The target is a BolA family transcriptional regulator from Alphaproteobacteria.

Target sequence: MPQLTDRLSRIHELLTEAFQPVELEITDDSAKHAGHAGARPEGETHYSVRIISAAFEGLSRVQIQRSVMLALQQEFDTGLHALALKANAPKS

Starting nanobody, numbered sequentially along the chain: QLQLVESGGGLVQPGGSLRLSCEASGFIGEVLWDYWYRQAPGKQRELVAFIAAGGRINYADSVKGRFTISRDNAKNTVYLQMNSLRPEDTAIYYCAKDVRLGRRSRMYWGKGTPVTVSS

This is the structural model for those sequences.
Amino acid sequence: MPQLTDRLSRIHELLTEAFQPVELEITDDSAKHAGHAGARPEGETHYSVRIISAAFEGLSRVQIQRSVMLALQQEFDTGLHALALKANAPKS
Amino acid sequence: QLQLVESGGGLVQPGGSLRLSCEASGFIGEVLWDYWYRQAPGKQRELVAFIAAGGRINYADSVKGRFTISRDNAKNTVYLQMNSLRPEDTAIYYCAKDVRLGRRSRMYWGKGTPVTVSS
């Protein structure tokens, strides 16, 4: 099945649907990791995500990371190599 | 700089209606999502409604059937039509956009417009 969007857009949609965040920032870091393990010439392998969502309230850091990894499972299965994640519940 | 300005808030009686507008100006990248959020005093900001770039719409259960989100791309404006308003809808309402700029996407927020539903 052909992909109709790039990985950044797919990650954005997956995280928005799963967590309805109040803050979401996604950066494609693939160029910064050229020449490192897991890098590919085609890119789309390394991303940074900063996300703030009420869905994370009451969860431990491990539970939050697990839920994000589950939401992005298909992307990891198809070439997402590394995710730098900063995920928190909203304060105040 | 992308700027979002909400308008249309005010004081309204229960059962009344208001139409909020969110006008975008400045540099506007590729819009991925448009949102309305609200924050009542002492509570966390909560999602009210959203539109994806492809047109998919969703609402919080608490407003479904009463609120309608819409978008006019020619005017760079997103609307929230609020009908059958209740005191629990009292909040500051914020529009937000997720925007793609090159290899990054970010949420941008308006300053908010207050809505008070009270007799």

All structures and outcomes here are computed predictions, with no experiment to confirm them.

Q: What does F50E, in the binder's CDR2, do?

A: It ranks worse, so the starting design remains the current lead. F50 only grazes target E17, and the mutant cannot be placed on the target with confidence. Repulsion between the two glutamates is a plausible cause.

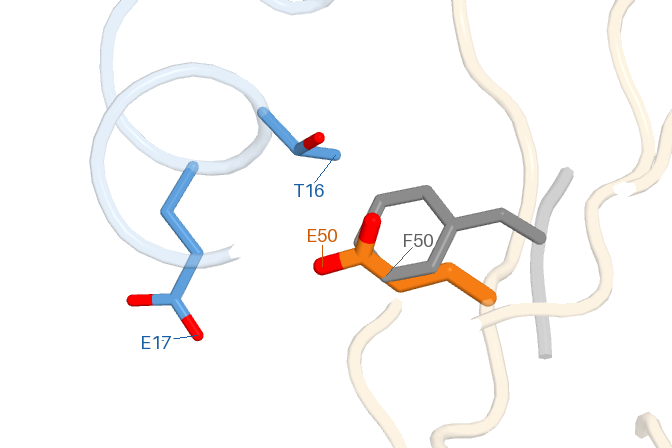
F50E near target T16 and E17, with the old side chain gray, the new one orange and target residues blue. Dashes in these pictures mark polar contacts in a single prediction; the text follows the consensus of the predictions, so the two can differ.

Q: How does R100Y, in CDR3, fare?

A: It is predicted to diminish binding and is dropped. R100 forms a salt bridge with target D6, rests against L8 and hydrogen-bonds to S9. Tyrosine cannot supply the charge, which may be why no reliable binding pose emerges.

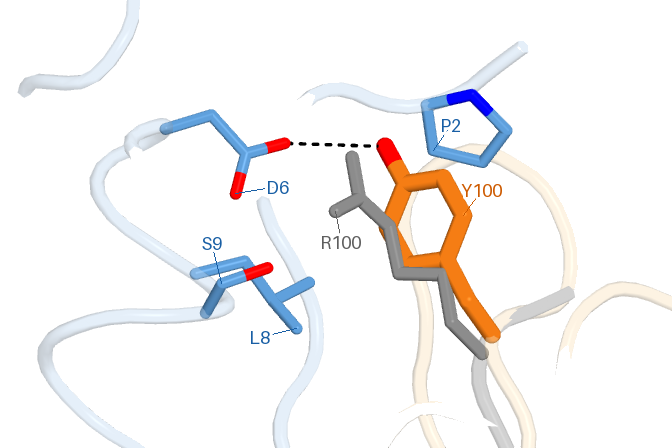
R100Y with target P2, D6, L8 and S9.

Q: What happens with M107K, further along CDR3?

A: This step is predicted to boost binding greatly and gives a new lead. M107 lies against target strand residues V22, E23 and L24, with a backbone hydrogen bond to L24, while lysine keeps only the V22 contact. These losses do not explain the gain. A positive charge may suit the nearby acidic E23, though no salt bridge appears.

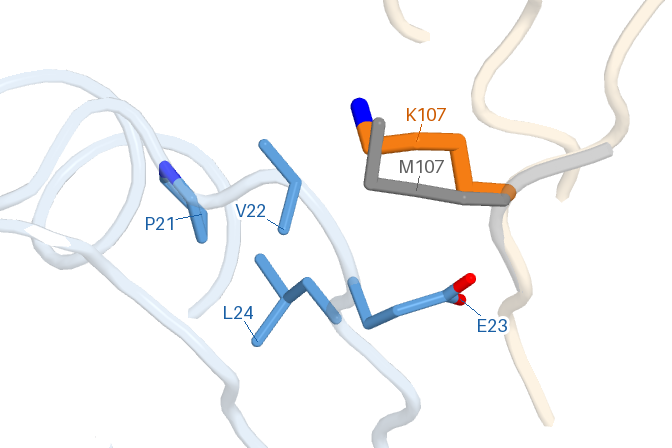
M107K beside target P21, V22, E23 and L24.

Q: What about the neighboring mutation R106G?

A: The variant ranks worse than the current lead, so arginine stays. R106 leans on target E25, whereas glycine hardly reaches L24 or E25. Removing the side chain probably costs packing and may also loosen the loop.

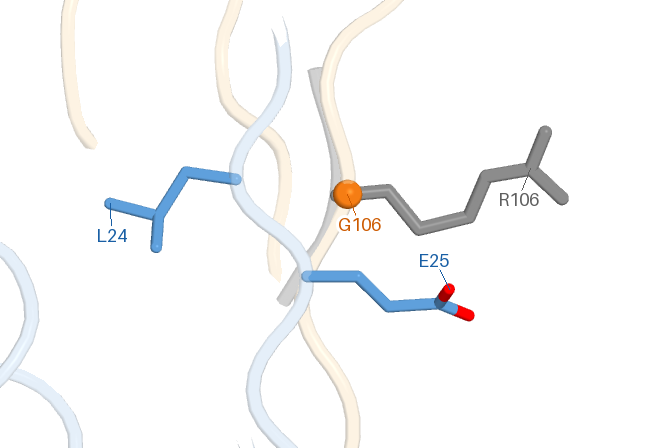
R106G with target L24 and E25.

Q: How does R103L, also in CDR3, compare?

A: It is predicted to be harmless, but the current lead stands. Both residues make a backbone hydrogen bond with target D28, and leucine adds some packing there. A bond between backbones needs no particular side chain, which may explain the tolerance.

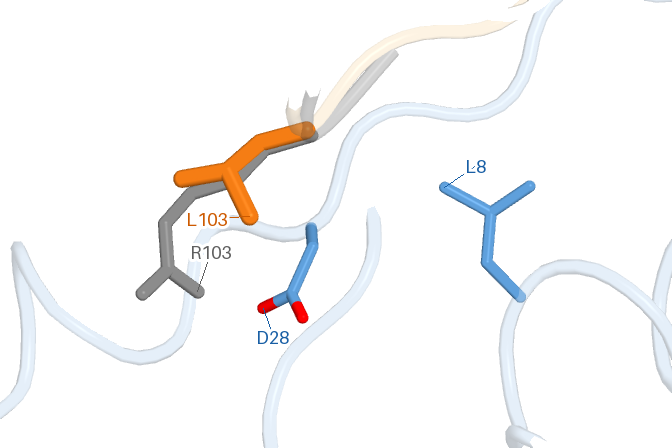
R103L near target L8 and D28.

Q: What is the effect of R100M?

A: It is predicted to impair binding severely and is discarded. Methionine still touches target L8 but loses the salt bridge to D6, and a new hydrogen bond from binder S105 to the backbone of target I26 does not compensate. Taken with R100Y, this suggests that position 100 needs its positive charge.

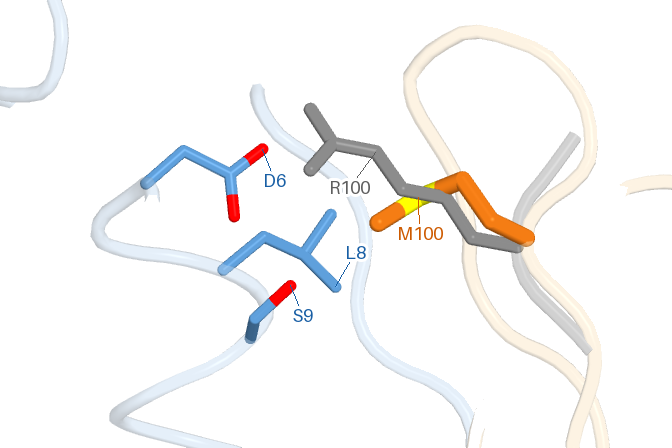
R100M with target D6, L8 and S9.

Q: How does the CDR3 mutation R104M turn out?

A: The ranking is about the same, and R104 is retained. Methionine gives up the salt bridge to target E25 but still lies against that residue. Here a long side chain seems to be enough, charged or not.

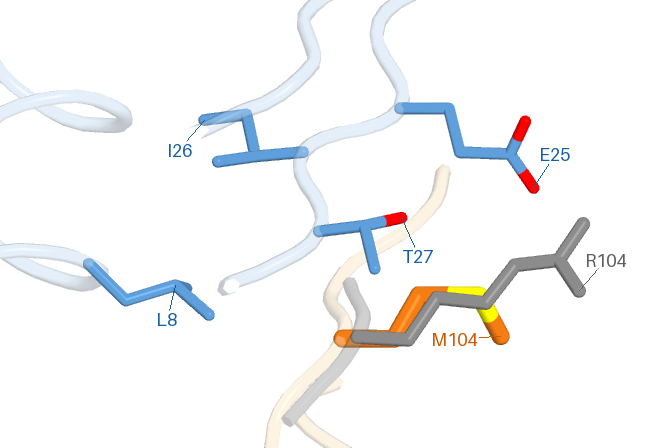
R104M among target L8, E25, I26 and T27.

Q: What follows from R56S, in CDR2?

A: It ranks far worse and is set aside. In the current lead, R56 forms salt bridges with E13 and E17 on the target helix. With serine, the model finds no dependable arrangement of the complex. A short, neutral side chain probably cannot hold this acidic patch.

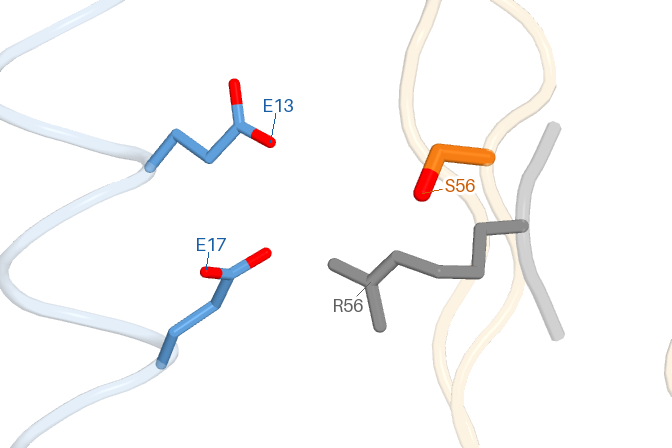
R56S with target E13 and E17.

Q: What does K107F do?

A: This mutation is predicted to be very harmful, so lysine remains. K107 sits against target V22, while the phenylalanine variant has no trustworthy pose to inspect. The rigid ring may fit poorly beside the strand, and the lost charge may also matter.

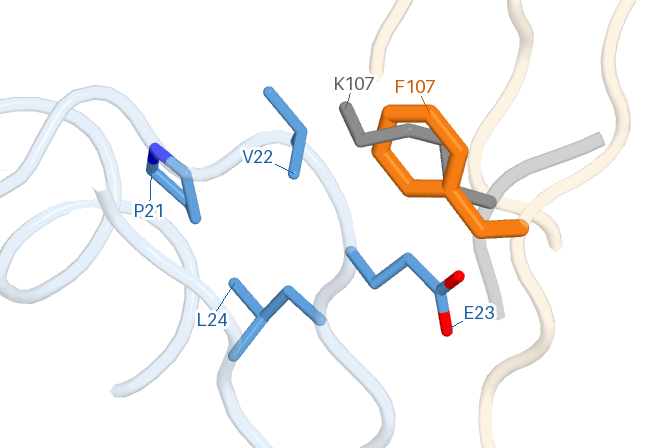
K107F beside target P21, V22, E23 and L24.

Q: How does V99I, near the start of CDR3, fare?

A: It is predicted to improve binding and joins M107K in the current lead. Neither valine nor isoleucine touches the target consistently. Elsewhere, binder S105 gains a hydrogen bond to target H12. The binder also loses W33's packing on H12, framework Y37's hydrogen bond to the P21 backbone and R56's salt bridge to E13. The larger side chain may reposition CDR3, but the contacts do not clearly explain the benefit.

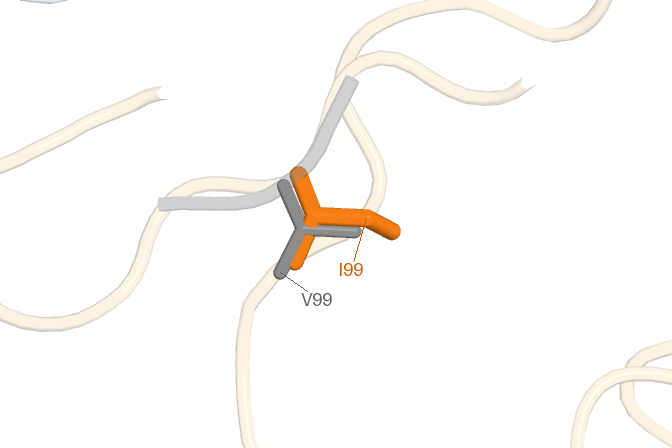
V99I, with no target residue close enough to be drawn.

Q: What happens with K107I on this background?

A: It ranks far worse and is not kept. Isoleucine preserves the backbone hydrogen bond that K107 now makes with target L24, and shifts its packing from V22 to E23 and L24. Binder W33 gains packing and a hydrogen bond at target H12, and binder Y37 regains its bond to P21, but binder S105 loses its bond to H12. The penalty may come from this wider rearrangement or from the missing charge.

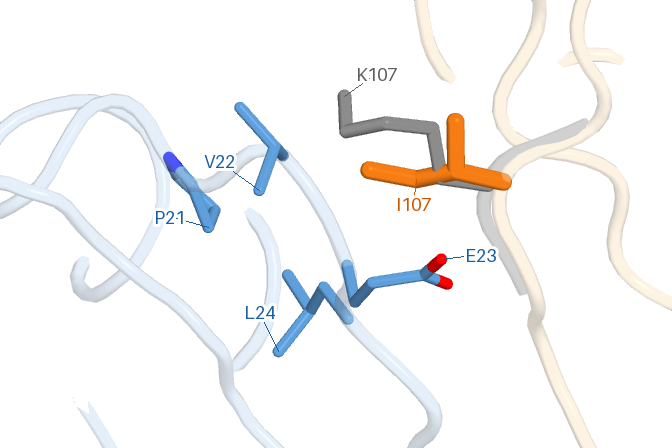
K107I with target P21, V22, E23 and L24.

Q: What is the effect of S105I, in CDR3?

A: Predicted binding improves greatly, and the mutation enters the current lead. Isoleucine keeps the backbone hydrogen bond with target I26 and trades serine's hydrogen bond to H12 for packing against L8 and H12. Binder W33 also settles back against H12. The branched, nonpolar side chain probably fills space between the target's helix and strand that serine leaves open.

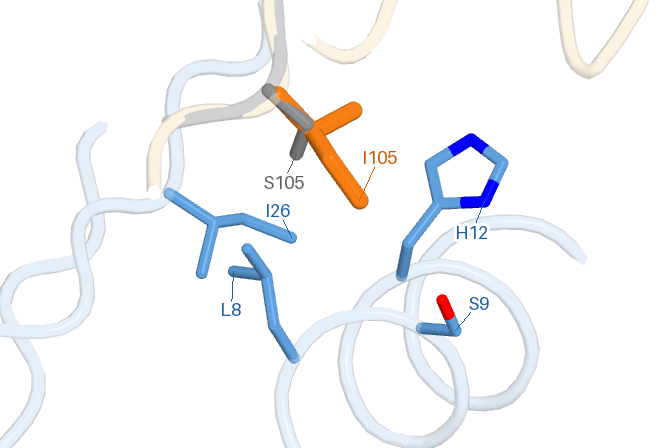
S105I among target L8, S9, H12 and I26.

Q: How does A53L, in CDR2, compare?

A: It ranks about level with the current lead and is not carried forward. Alanine only brushes target E13, and leucine finds no lasting contact, so the added bulk appears to go unused.

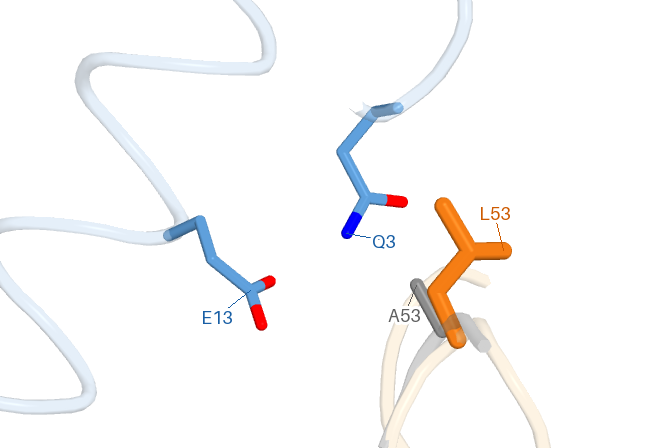
A53L near target Q3 and E13.

Q: What does the charge reversal D98R, in CDR3, do?

A: It is predicted to diminish binding sharply, so aspartate stays. D98 both hydrogen-bonds to target H12 and rests against it, whereas the arginine variant cannot be positioned reliably. A short carboxylate can accept a hydrogen bond from histidine, and a long, positive side chain probably suits neither that role nor the space.

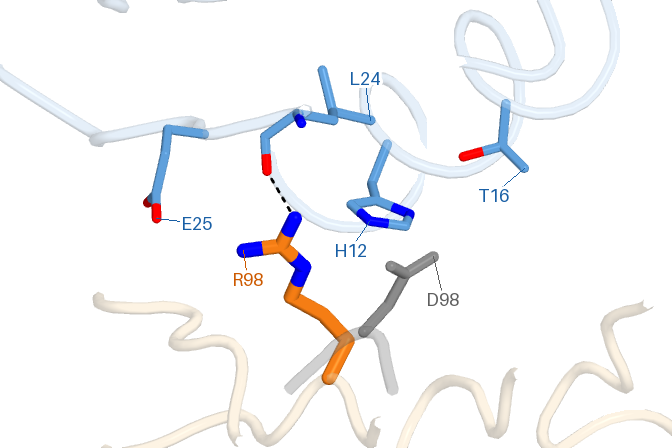
D98R with target H12, T16, L24 and E25.

Q: How does K107I fare with I105 in the binder?

A: This time it is predicted to be harmless, though the current lead keeps lysine. Isoleucine holds the backbone bond to target L24 and extends the packing from V22 to include P21, E23 and L24. Only S105I separates this background from the earlier one, so firmer anchoring at position 105 may make the binder less dependent on lysine.

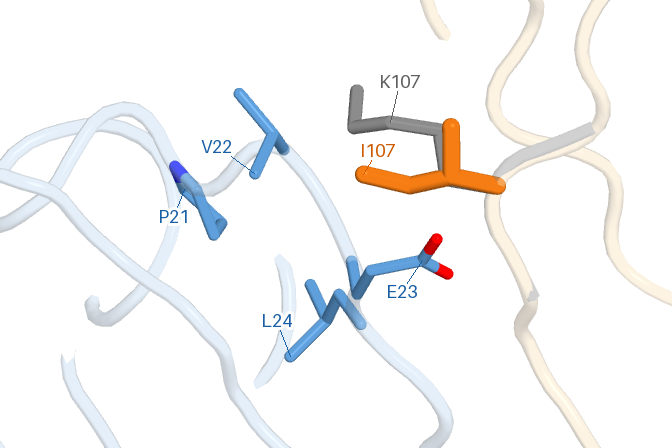
K107I beside target P21, V22, E23 and L24.

Q: What happens with W33R, in CDR1?

A: Predicted binding is essentially unchanged, and tryptophan is retained. W33 covers target H12, E13, T16 and E17 and hydrogen-bonds to E13. Arginine keeps the T16 contact and forms salt bridges with E13 and E17. On this acidic helix face, charge pairing seems to offset the lost aromatic packing.

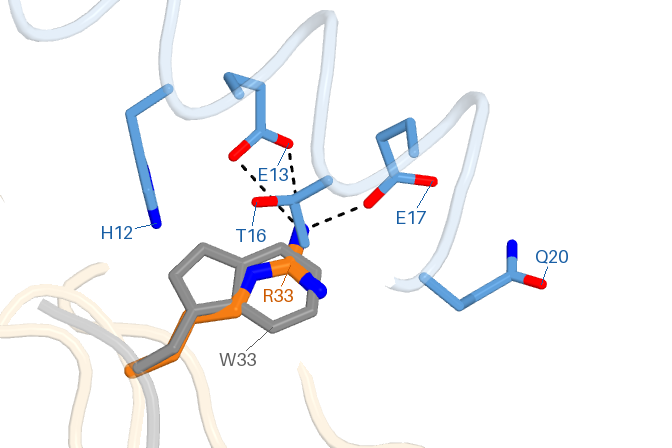
W33R with target H12, E13, T16, E17 and Q20.

Q: What is the effect of A53Y?

A: It ranks about the same, leaving the current lead in place. Where alanine skims target E13, tyrosine reaches L4, while binder R103 loses its packing and salt bridge with target D28. These changes may cancel, or each may matter little.

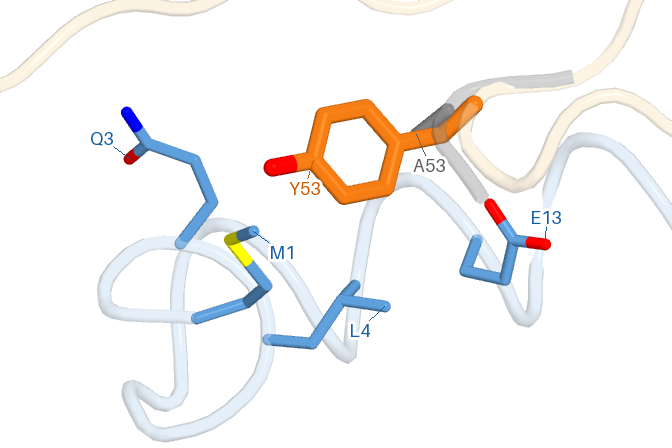
A53Y near target M1, Q3, L4 and E13.

Q: How does L101S, in CDR3, turn out?

A: The step is predicted to be neutral and is not adopted. Neither leucine nor serine makes a persistent contact with the target, which probably explains why size and polarity count for little here.

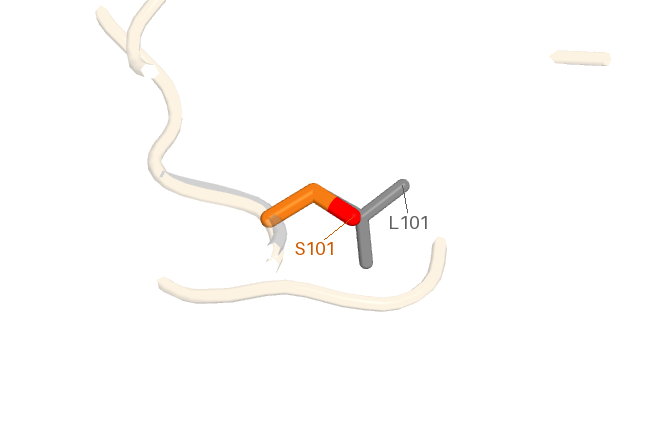
L101S, with no target residue near enough to be drawn.

The best design overall carries V99I, S105I and M107K. It ranks far better than the start, and its interface is predicted with confidence.

Final sequence: QLQLVESGGGLVQPGGSLRLSCEASGFIGEVLWDYWYRQAPGKQRELVAFIAAGGRINYADSVKGRFTISRDNAKNTVYLQMNSLRPEDTAIYYCAKDIRLGRRIRKYWGKGTPVTVSS

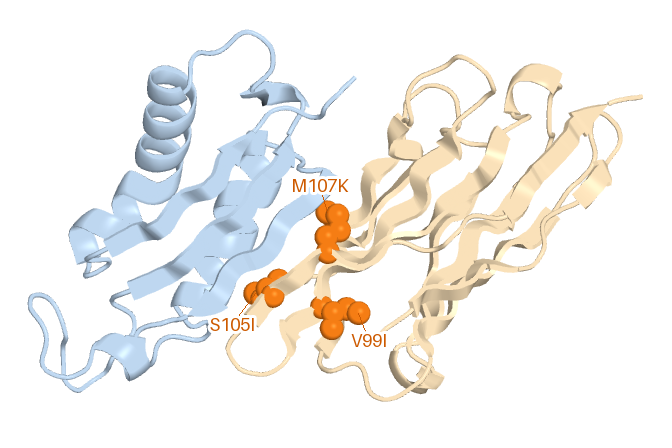
The whole final complex, with the target pale blue, the binder pale orange and the side chains that differ from the start as orange spheres.

The predictions favor a binder whose CDR3 runs along the target strand, pairing the backbones of positions 103, 105 and 107 with target D28, I26 and L24. Position 105 does better with nonpolar isoleucine, against target L8 and H12, than with serine. Lysine is the most dependable residue tried at 107, and isoleucine matches it only once I105 is present. Isoleucine at 99 appears to help indirectly.

Around that strand, the predictions favor arginine at 100 for target D6, arginine at 56 for target E17 and aspartate at 98 for target H12. Binder position 33 can meet the helix with either tryptophan or arginine, and positions 53, 101, 103 and 104 tolerate the mutations tried. The changes to avoid are removing the positive charge at 56 or 100, reversing the charge at 98, and placing glutamate at 50, glycine at 106 or phenylalanine at 107.